Q: The target is a tail protein, with this sequence: MINYDFGDAAKALQVRLATFITDNAIDIPVKWYGGSGKFTTPDNSAWMRDTITVLDEIQDPCRWKRTEGFYTIDLFYPDDSGINSMYDTAKQLRVLFENQVFANVKCMNVENNPLPDEKPWLRLQLNINFYTEGM

The starting minibinder is: HFVRFYRRNRRRIRAYALQIYNTSMSDSGDEFYRQAEELLALMDELAADGGADAEIRTRFMRLFVRLFTTERAYFSRSQRRELERLAAAL

In silico complex, binder last:
Amino acid sequence: MINYDFGDAAKALQVRLATFITDNAIDIPVKWYGGSGKFTTPDNSAWMRDTITVLDEIQDPCRWKRTEGFYTIDLFYPDDSGINSMYDTAKQLRVLFENQVFANVKCMNVENNPLPDEKPWLRLQLNINFYTEGM
Amino acid sequence: HFVRFYRRNRRRIRAYALQIYNTSMSDSGDEFYRQAEELLALMDELAADGGADAEIRTRFMRLFVRLFTTERAYFSRSQRRELERLAAAL
């Protein structure tokens, strides 16, 4: 079920990430938010997970609507794989999203949140602030 | 006054509570999720009462602070600043 902007924004964000992965031949599986299949976490290789969260919905005069939220990407890397690879991926994802506009999505700042490691995983979370507008 | 805060912020507060749950990889996430449901229920009660019940306001504020201002690991710096601003606006 798609409300006026949530489904479109989620799709656009996920398509952008998927296209980046394909275009750069990145061999990192993604546990997609809202995915219909089972995801099997790799035993000893990198994986990531995305989540979309709606913060607020604002309706202006003339039926213009604005939805704000974050797109969250969690990176999980094996603790023996080297932290530089994880941060290199995070840098590419920041360039991909920060201050970019695509479809009906406008991404603002991206913040890294280094979460406590969870054995056997190194973790890094990116929070992408975005909004979408439309009628 | 509390009704206006509720209308402006209810969805935003729920989103931050869900971020705690979604970020957790341990059973702690279930406890935080339960506490987030309690927070939202208190918020709904205060909105219905117009914010008049001091005991319910105190419970809400204590739970808000516990969930959003003491757990640094779940929030980015800008998210923490916004949660602190929201707490100050009450």
């Amino acid at each position: 079920m798609i409300n006026y902007d949530f489904g479109d924004a989620a799709k656009a964000l996920q398509v952008r990430l998927a296209t980046f992965i394909t275009d750069n031949a990145i061999d990192i599986p993604v546990k997609w938010y809202g995915g219909s299949g089972k995801f099997t976490t790799p035993d000893n290789s990198a994986w990531m997970r995305d989540t979309i969260t709606v913060l607020d919905e604002i309706q202006d005069p003339c039926r213009w609507k604005r939805t704000e939220g974050f797109y969250t990407i969690d990176l999980f890397y094996p603790d023996d794989s080297g932290i530089n690879s994880m941060y290199d991926t995070a840098k590419q994802l920041r360039v991909l999203f920060e201050n970019q506009v695509f479809a009906n999505v406008k991404c603002m700042n991206v913040e890294n949140n280094p979460l406590p490691d969870e054995k056997p995983w190194l973790r890094l979370q990116l929070n992408i602030n975005f909004y979408t507008e439309g009628m | 006054h509390f009704v206006r805060f509720y209308r402006r912020n209810r969805r935003r507060i729920r989103a931050y509570a869900l971020q705690i749950y979604n970020t957790s990889m341990s059973d702690s996430g279930d406890e935080f999720y339960r506490q987030a449901e309690e927070l939202l229920a208190l918020m709904d009660e205060l909105a219905a009462d117009g914010g008049a019940d001091a005991e319910i306001r105190t419970r809400f504020m204590r739970l808000f602070v516990r969930l959003f201002t003491t757990e640094r690991a779940y929030f980015s710096r800008s998210q923490r600043r916004e949660l602190e601003r929201l707490a100050a606006a009450l």

A: All structures and outcomes here are computed, so each verdict comes from a modelled interface rather than an experiment.

Q: What does R12->Y, in the binder's first helix, do?

A: It underperforms the starting design in silico. R12 forms salt bridges with the target's D56 and E68, lies against target L55 and shares a backbone hydrogen bond with it. With tyrosine, the binder has no reliable placement, plausibly because a neutral ring cannot pair with those acids as arginine does. The starting sequence remains the working design.

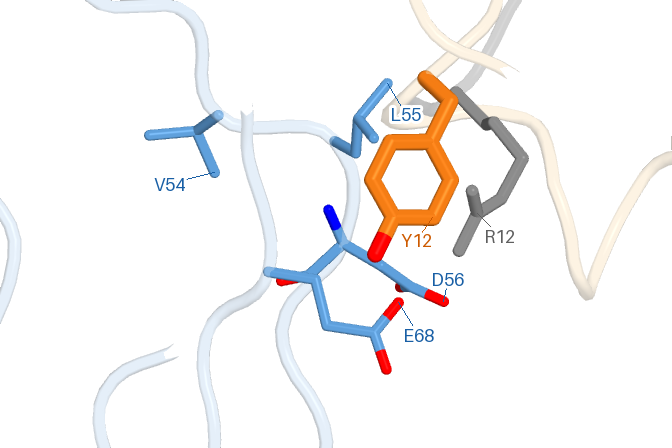
R12->Y is laid onto the earlier pose, with the old side chain gray, the new one orange, and target V54, L55, D56 and E68 blue. These views use one predicted model apiece and draw its polar contacts as dashes; the text goes by what most predictions agree on, which may be fewer bonds.

Q: How about F60->L, in the binder's third helix?

A: Predicted binding is about the same. Neither side chain makes steady contact with the target. Elsewhere, the backbone of binder F75 gains a hydrogen bond to target N113, without evident benefit, and the mutation is not kept.

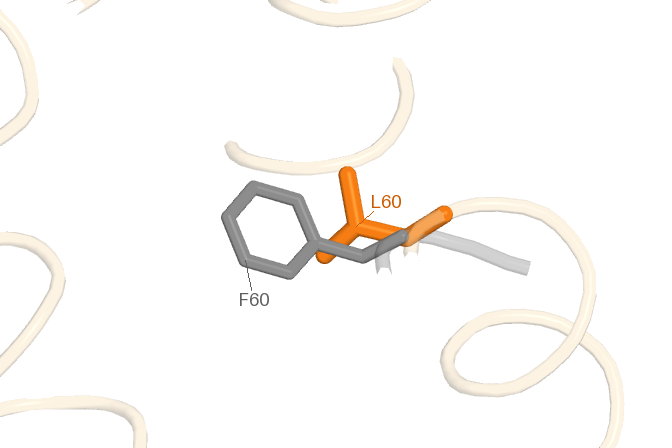
F60->L is shown with no target residue near enough to draw.

Q: What happens with S78->N, in the binder's fourth helix?

A: It is expected to hurt. S78 hydrogen bonds to target E111 through both its backbone and its hydroxyl, whereas the asparagine variant cannot be placed with confidence. Asparagine can also donate hydrogen bonds, but its longer reach may not suit this spot.

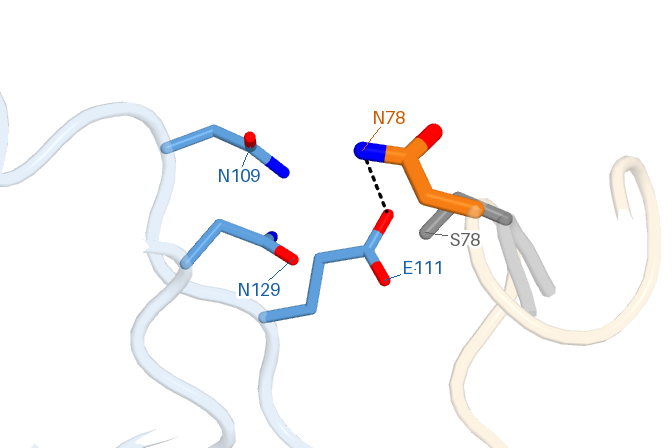
S78->N appears with target N109, E111 and N129.

Q: And A15->W, in the binder's first helix?

A: It performs about the same in silico, so alanine stays. Alanine rests against target L55, while tryptophan lies on target T51 and T72 in a shifted pose. Binder R12 gains a hydrogen bond to the backbone of target V54, and binder T23 adds contacts with target P116 and R123. However, the salt bridges from binder R11 to target E57 and from R12 to target E68 disappear. The gains and losses may cancel.

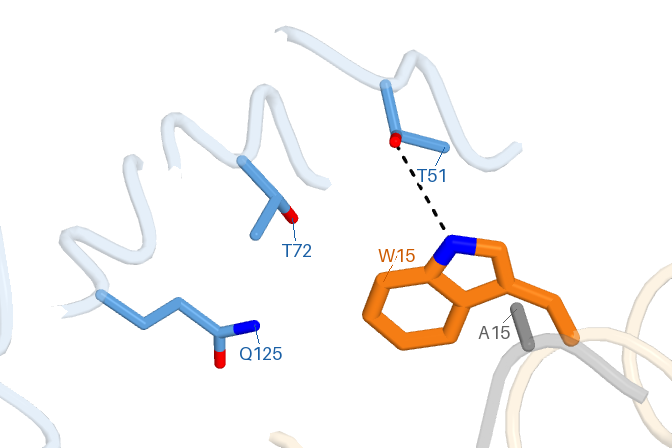
A15->W is shown with target T51, T72 and Q125, with the old binder laid onto the new pose.

Q: How does the binder fare with R12->F?

A: Predicted binding is weaker. Phenylalanine could in principle cover target L55 as arginine does, but it has no charge to offer target D56 and E68, and no dependable pose emerges.

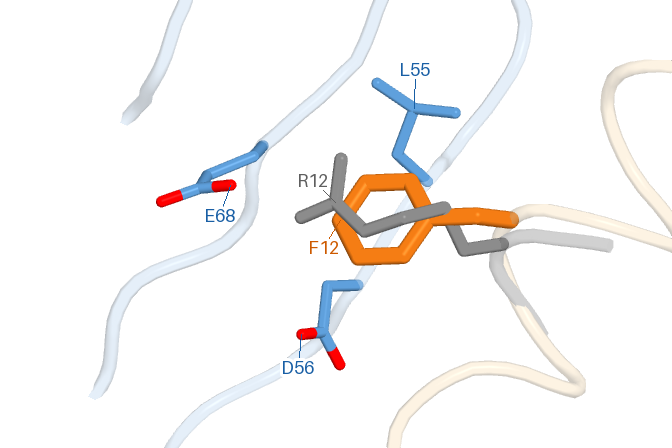
R12->F is overlaid on the earlier pose beside target L55, D56 and E68.

Q: What about A73->P, in the loop before the binder's fourth helix?

A: It outperforms the working design in silico by a wide margin and is carried forward. Alanine only grazes target N113 and L115, and proline has no steady target contact. Binder S76 now settles against target N113, while binder R11 stops packing against target E57. These small changes do not explain so large a gain. Proline restricts the backbone, so one possibility is that it holds the loop in a shape suited to binding.

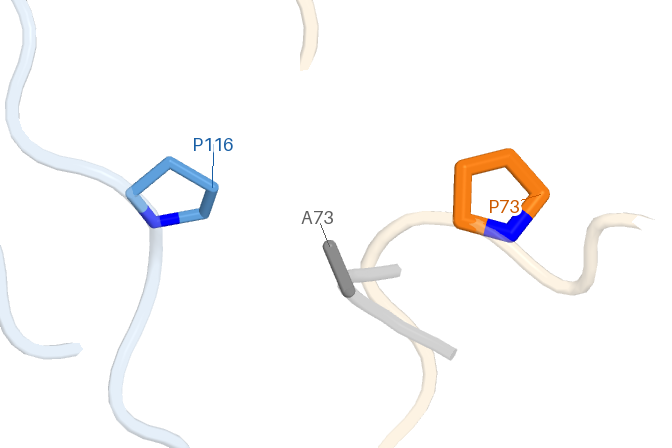
A73->P is drawn with target P116.

Q: With P73 in the binder, what does R12->Y do?

A: Predicted binding is much weaker. In the working design, R12 still lies on target L55 and pairs with target D56 and E68, and tyrosine again leaves the pose uncertain. The altered loop apparently cannot make up for the arginine.

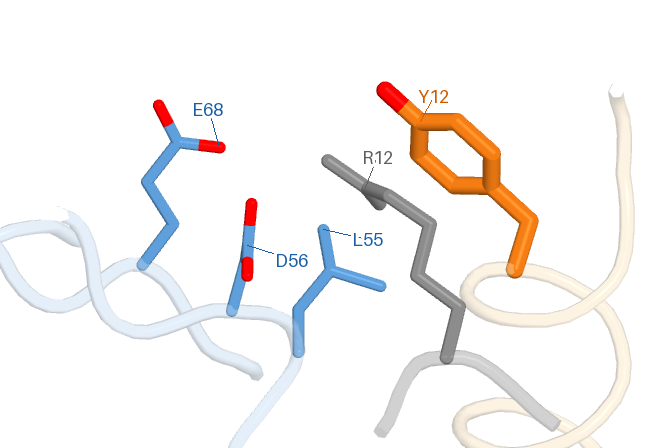
R12->Y appears beside target L55, D56 and E68.

Q: And R12->L at the same position?

A: It underperforms badly in silico, with no trustworthy pose. Leucine is a reasonable nonpolar partner for target L55 but cannot form arginine's salt bridges, which suggests that the trouble goes beyond fitting an aromatic ring.

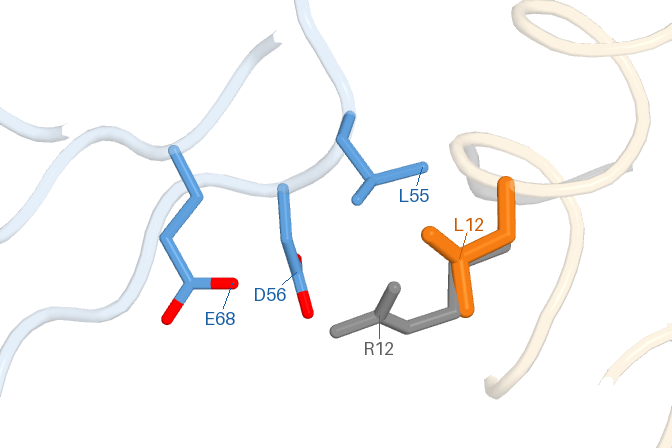
R12->L is laid onto the earlier pose with target L55, D56 and E68.

Q: What comes of T23->Y, in the binder's first helix?

A: It is expected to hurt considerably. Threonine sits against target L115 and hydrogen bonds to target Q125, while its backbone bonds to target R123. The tyrosine variant has no convincing placement. Its ring may be too large for a site where a short polar side chain lets the backbone come close.

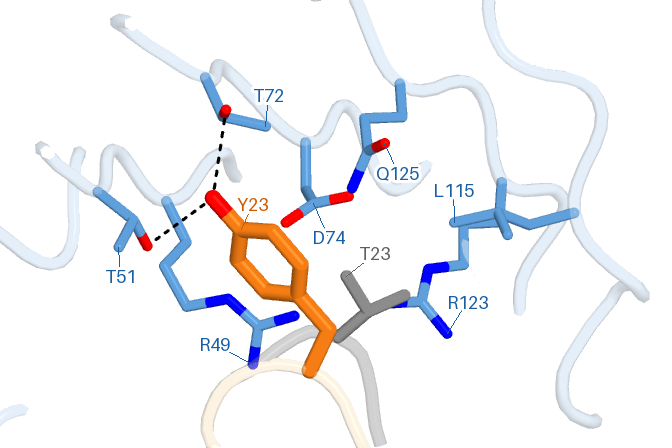
T23->Y is shown among target residues including R49, L115, R123 and Q125.

Q: How does the trial of F75->M, in the binder loop holding P73, turn out?

A: Predicted binding is far weaker. Phenylalanine only brushes target N113, yet with methionine the pose becomes uncertain. Direct contacts do not account for this, though the ring might support the loop's own shape.

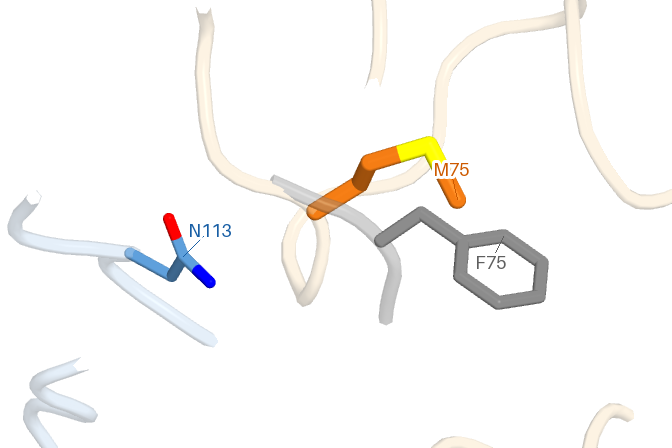
F75->M is drawn with target N113.

Q: What about S28->H, in the loop after the binder's first helix?

A: It is expected to make little difference and is not adopted. Serine has no lasting target contact, and histidine just reaches target E118. Binder R12 loses its salt bridge to target E68, so that particular pairing appears dispensable, as it does with A15->W.

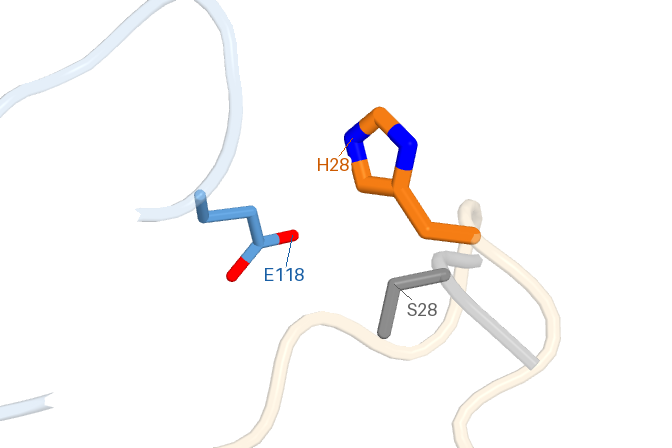
S28->H appears with target E118.

Q: What does R12->V do to the binder?

A: It underperforms the working design heavily in silico. Arginine's contacts with target L55, D56 and E68 give way to an unreliable pose. Valine is short and a poor helix former, but what it shares with the other replacements here is the missing positive charge, which is the likelier cause.

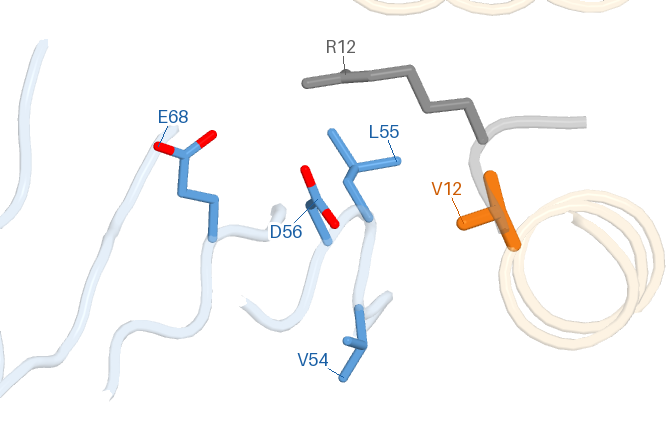
R12->V is shown with target V54, L55, D56 and E68.

Q: And M25->D, in the loop after the binder's first helix?

A: This mutation is expected to hurt a great deal. Methionine lies against the target's W47, F76 and E118, and the aspartate variant cannot be docked with any certainty. A short acid probably covers the aromatic rings poorly and is repelled by E118.

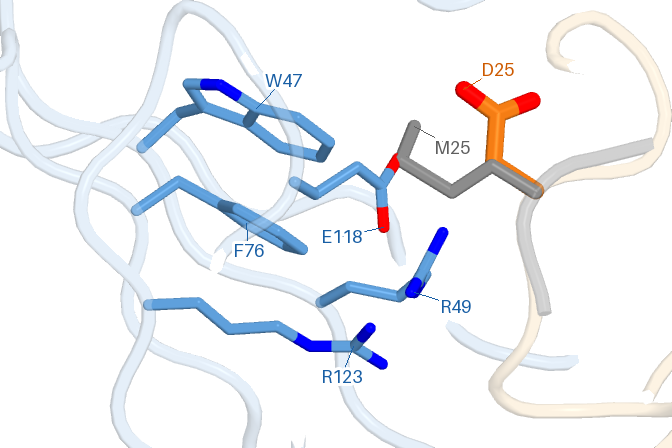
M25->D is drawn with target W47, R49, F76, E118 and R123.

Q: How does S78->K, in the binder's fourth helix, compare?

A: Predicted binding is much weaker. Lysine keeps the backbone hydrogen bond to target E111 and leans on target N129, but serine's side-chain bond to E111 is gone, and no salt bridge replaces it. Together with the asparagine result, this suggests that a small, well-placed hydroxyl matters more here than opposite charge.

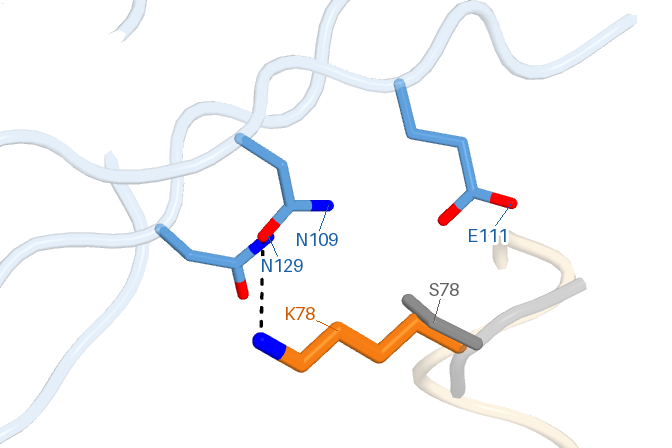
S78->K appears beside target N109, E111 and N129.

Q: What happens with Y74->S, next to the binder's P73?

A: In silico, it underperforms by a large margin. Tyrosine rests on target L115 while its backbone hydrogen bonds to target N113. Serine could make the same backbone bond, yet it yields no reliable pose, so the ring may provide packing that keeps the loop in position.

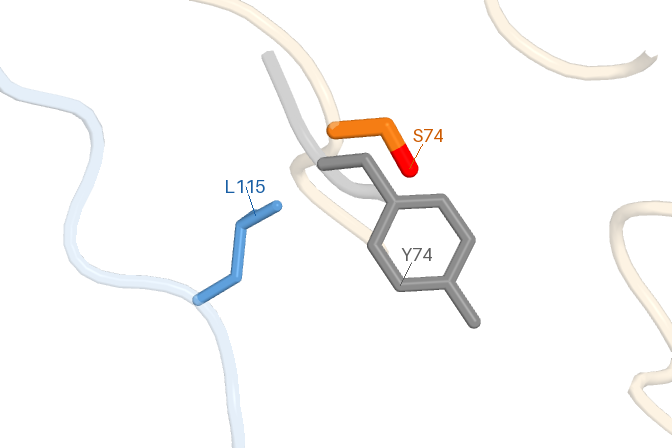
Y74->S is shown with target L115.

Q: What about A15->G, in the binder's first helix?

A: Predicted binding is stronger, and G15 joins P73 in the working design. Alanine presses against target L55, whereas glycine only skims target T53, V54 and L55. Binder Y16 now packs against target F70, and binder Q19 gains packing and a hydrogen bond with target T53, although Q19 and binder T23 both lose hydrogen bonds to target Q125. Glycine usually costs helix stability, but removing the methyl group may let this helix settle better on the target's strands. Tryptophan is tolerated earlier with a shifted pose, so the lesson is not simply that smaller is better.

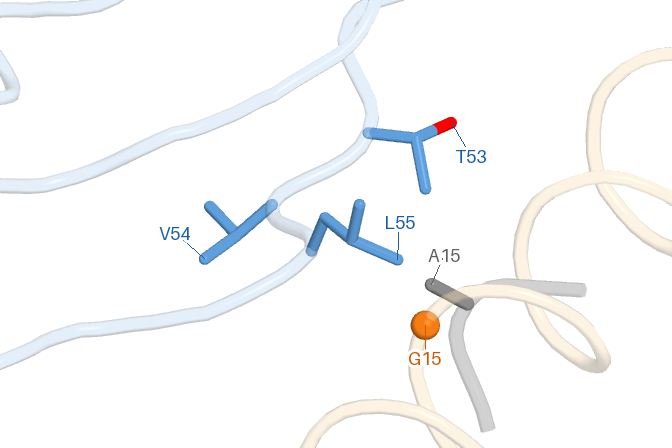
A15->G is drawn with target T53, V54 and L55.

Q: And the binder mutation M25->E?

A: It is expected to hurt severely, so methionine stays. M25 lies against target F76 and E118. Glutamate still touches E118, bringing like charges together, and loses F76. Binder Q19 also loses its hydrogen bonds to target T53 and T72, as does binder N22 to T53. A backbone bond from binder R12 to target L55 and packing of binder T23 on target T51 do not compensate. As with aspartate, repulsion and lost nonpolar contact are the likely causes.

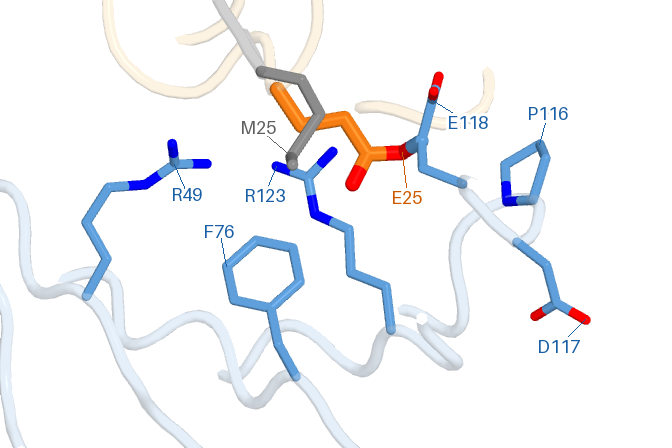
M25->E appears among target residues including R49, F76, E118 and R123.

Q: Which design comes out best overall?

A: The one carrying A73->P and A15->G, which far outperforms the start in silico and has a confidently predicted interface. Its sequence is: HFVRFYRRNRRRIRGYALQIYNTSMSDSGDEFYRQAEELLALMDELAADGGADAEIRTRFMRLFVRLFTTERPYFSRSQRRELERLAAAL

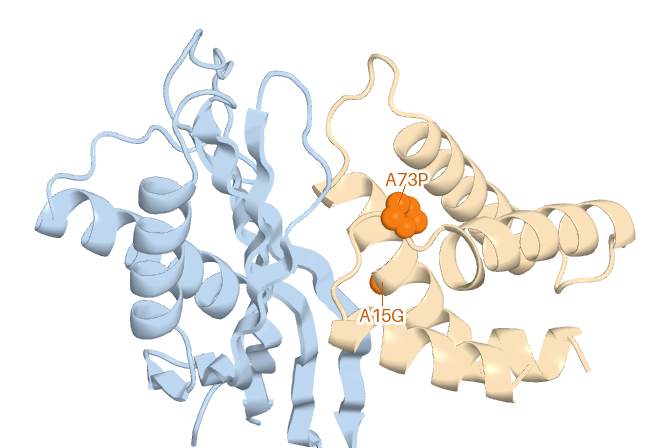
The whole final complex shows the target in pale blue, the binder in pale orange, and the side chains that differ from the start as orange spheres.

Q: So what does this target want from a binder?

A: The predictions favor a helix lying on the target's strands, supported by loop contacts. On the binder, they favor arginine at 12, pairing with target D56 and E68 beside L55, and a compact threonine at 23, whose backbone bonds to target R49 and R123. Binder Y16 covers target L55 and F70, while binder Q19 and N22 hydrogen bond to target T53, though no trial tests those positions directly. At binder position 25, nonpolar methionine suits target F76.

Further along the binder, the backbones of Y74 and F75 bond to target N113, and S76 and S78 bond to target E111. The predictions favor keeping both aromatic rings and the small hydroxyl at 78. They also favor proline at 73 and glycine at 15, which hardly contact the target and probably act by positioning their neighbors.

The binder changes to avoid, as modelled, are uncharged aromatic or aliphatic residues at 12, a bulky ring at 23, acids at 25, loss of the ring at 74 or 75, and longer side chains at 78.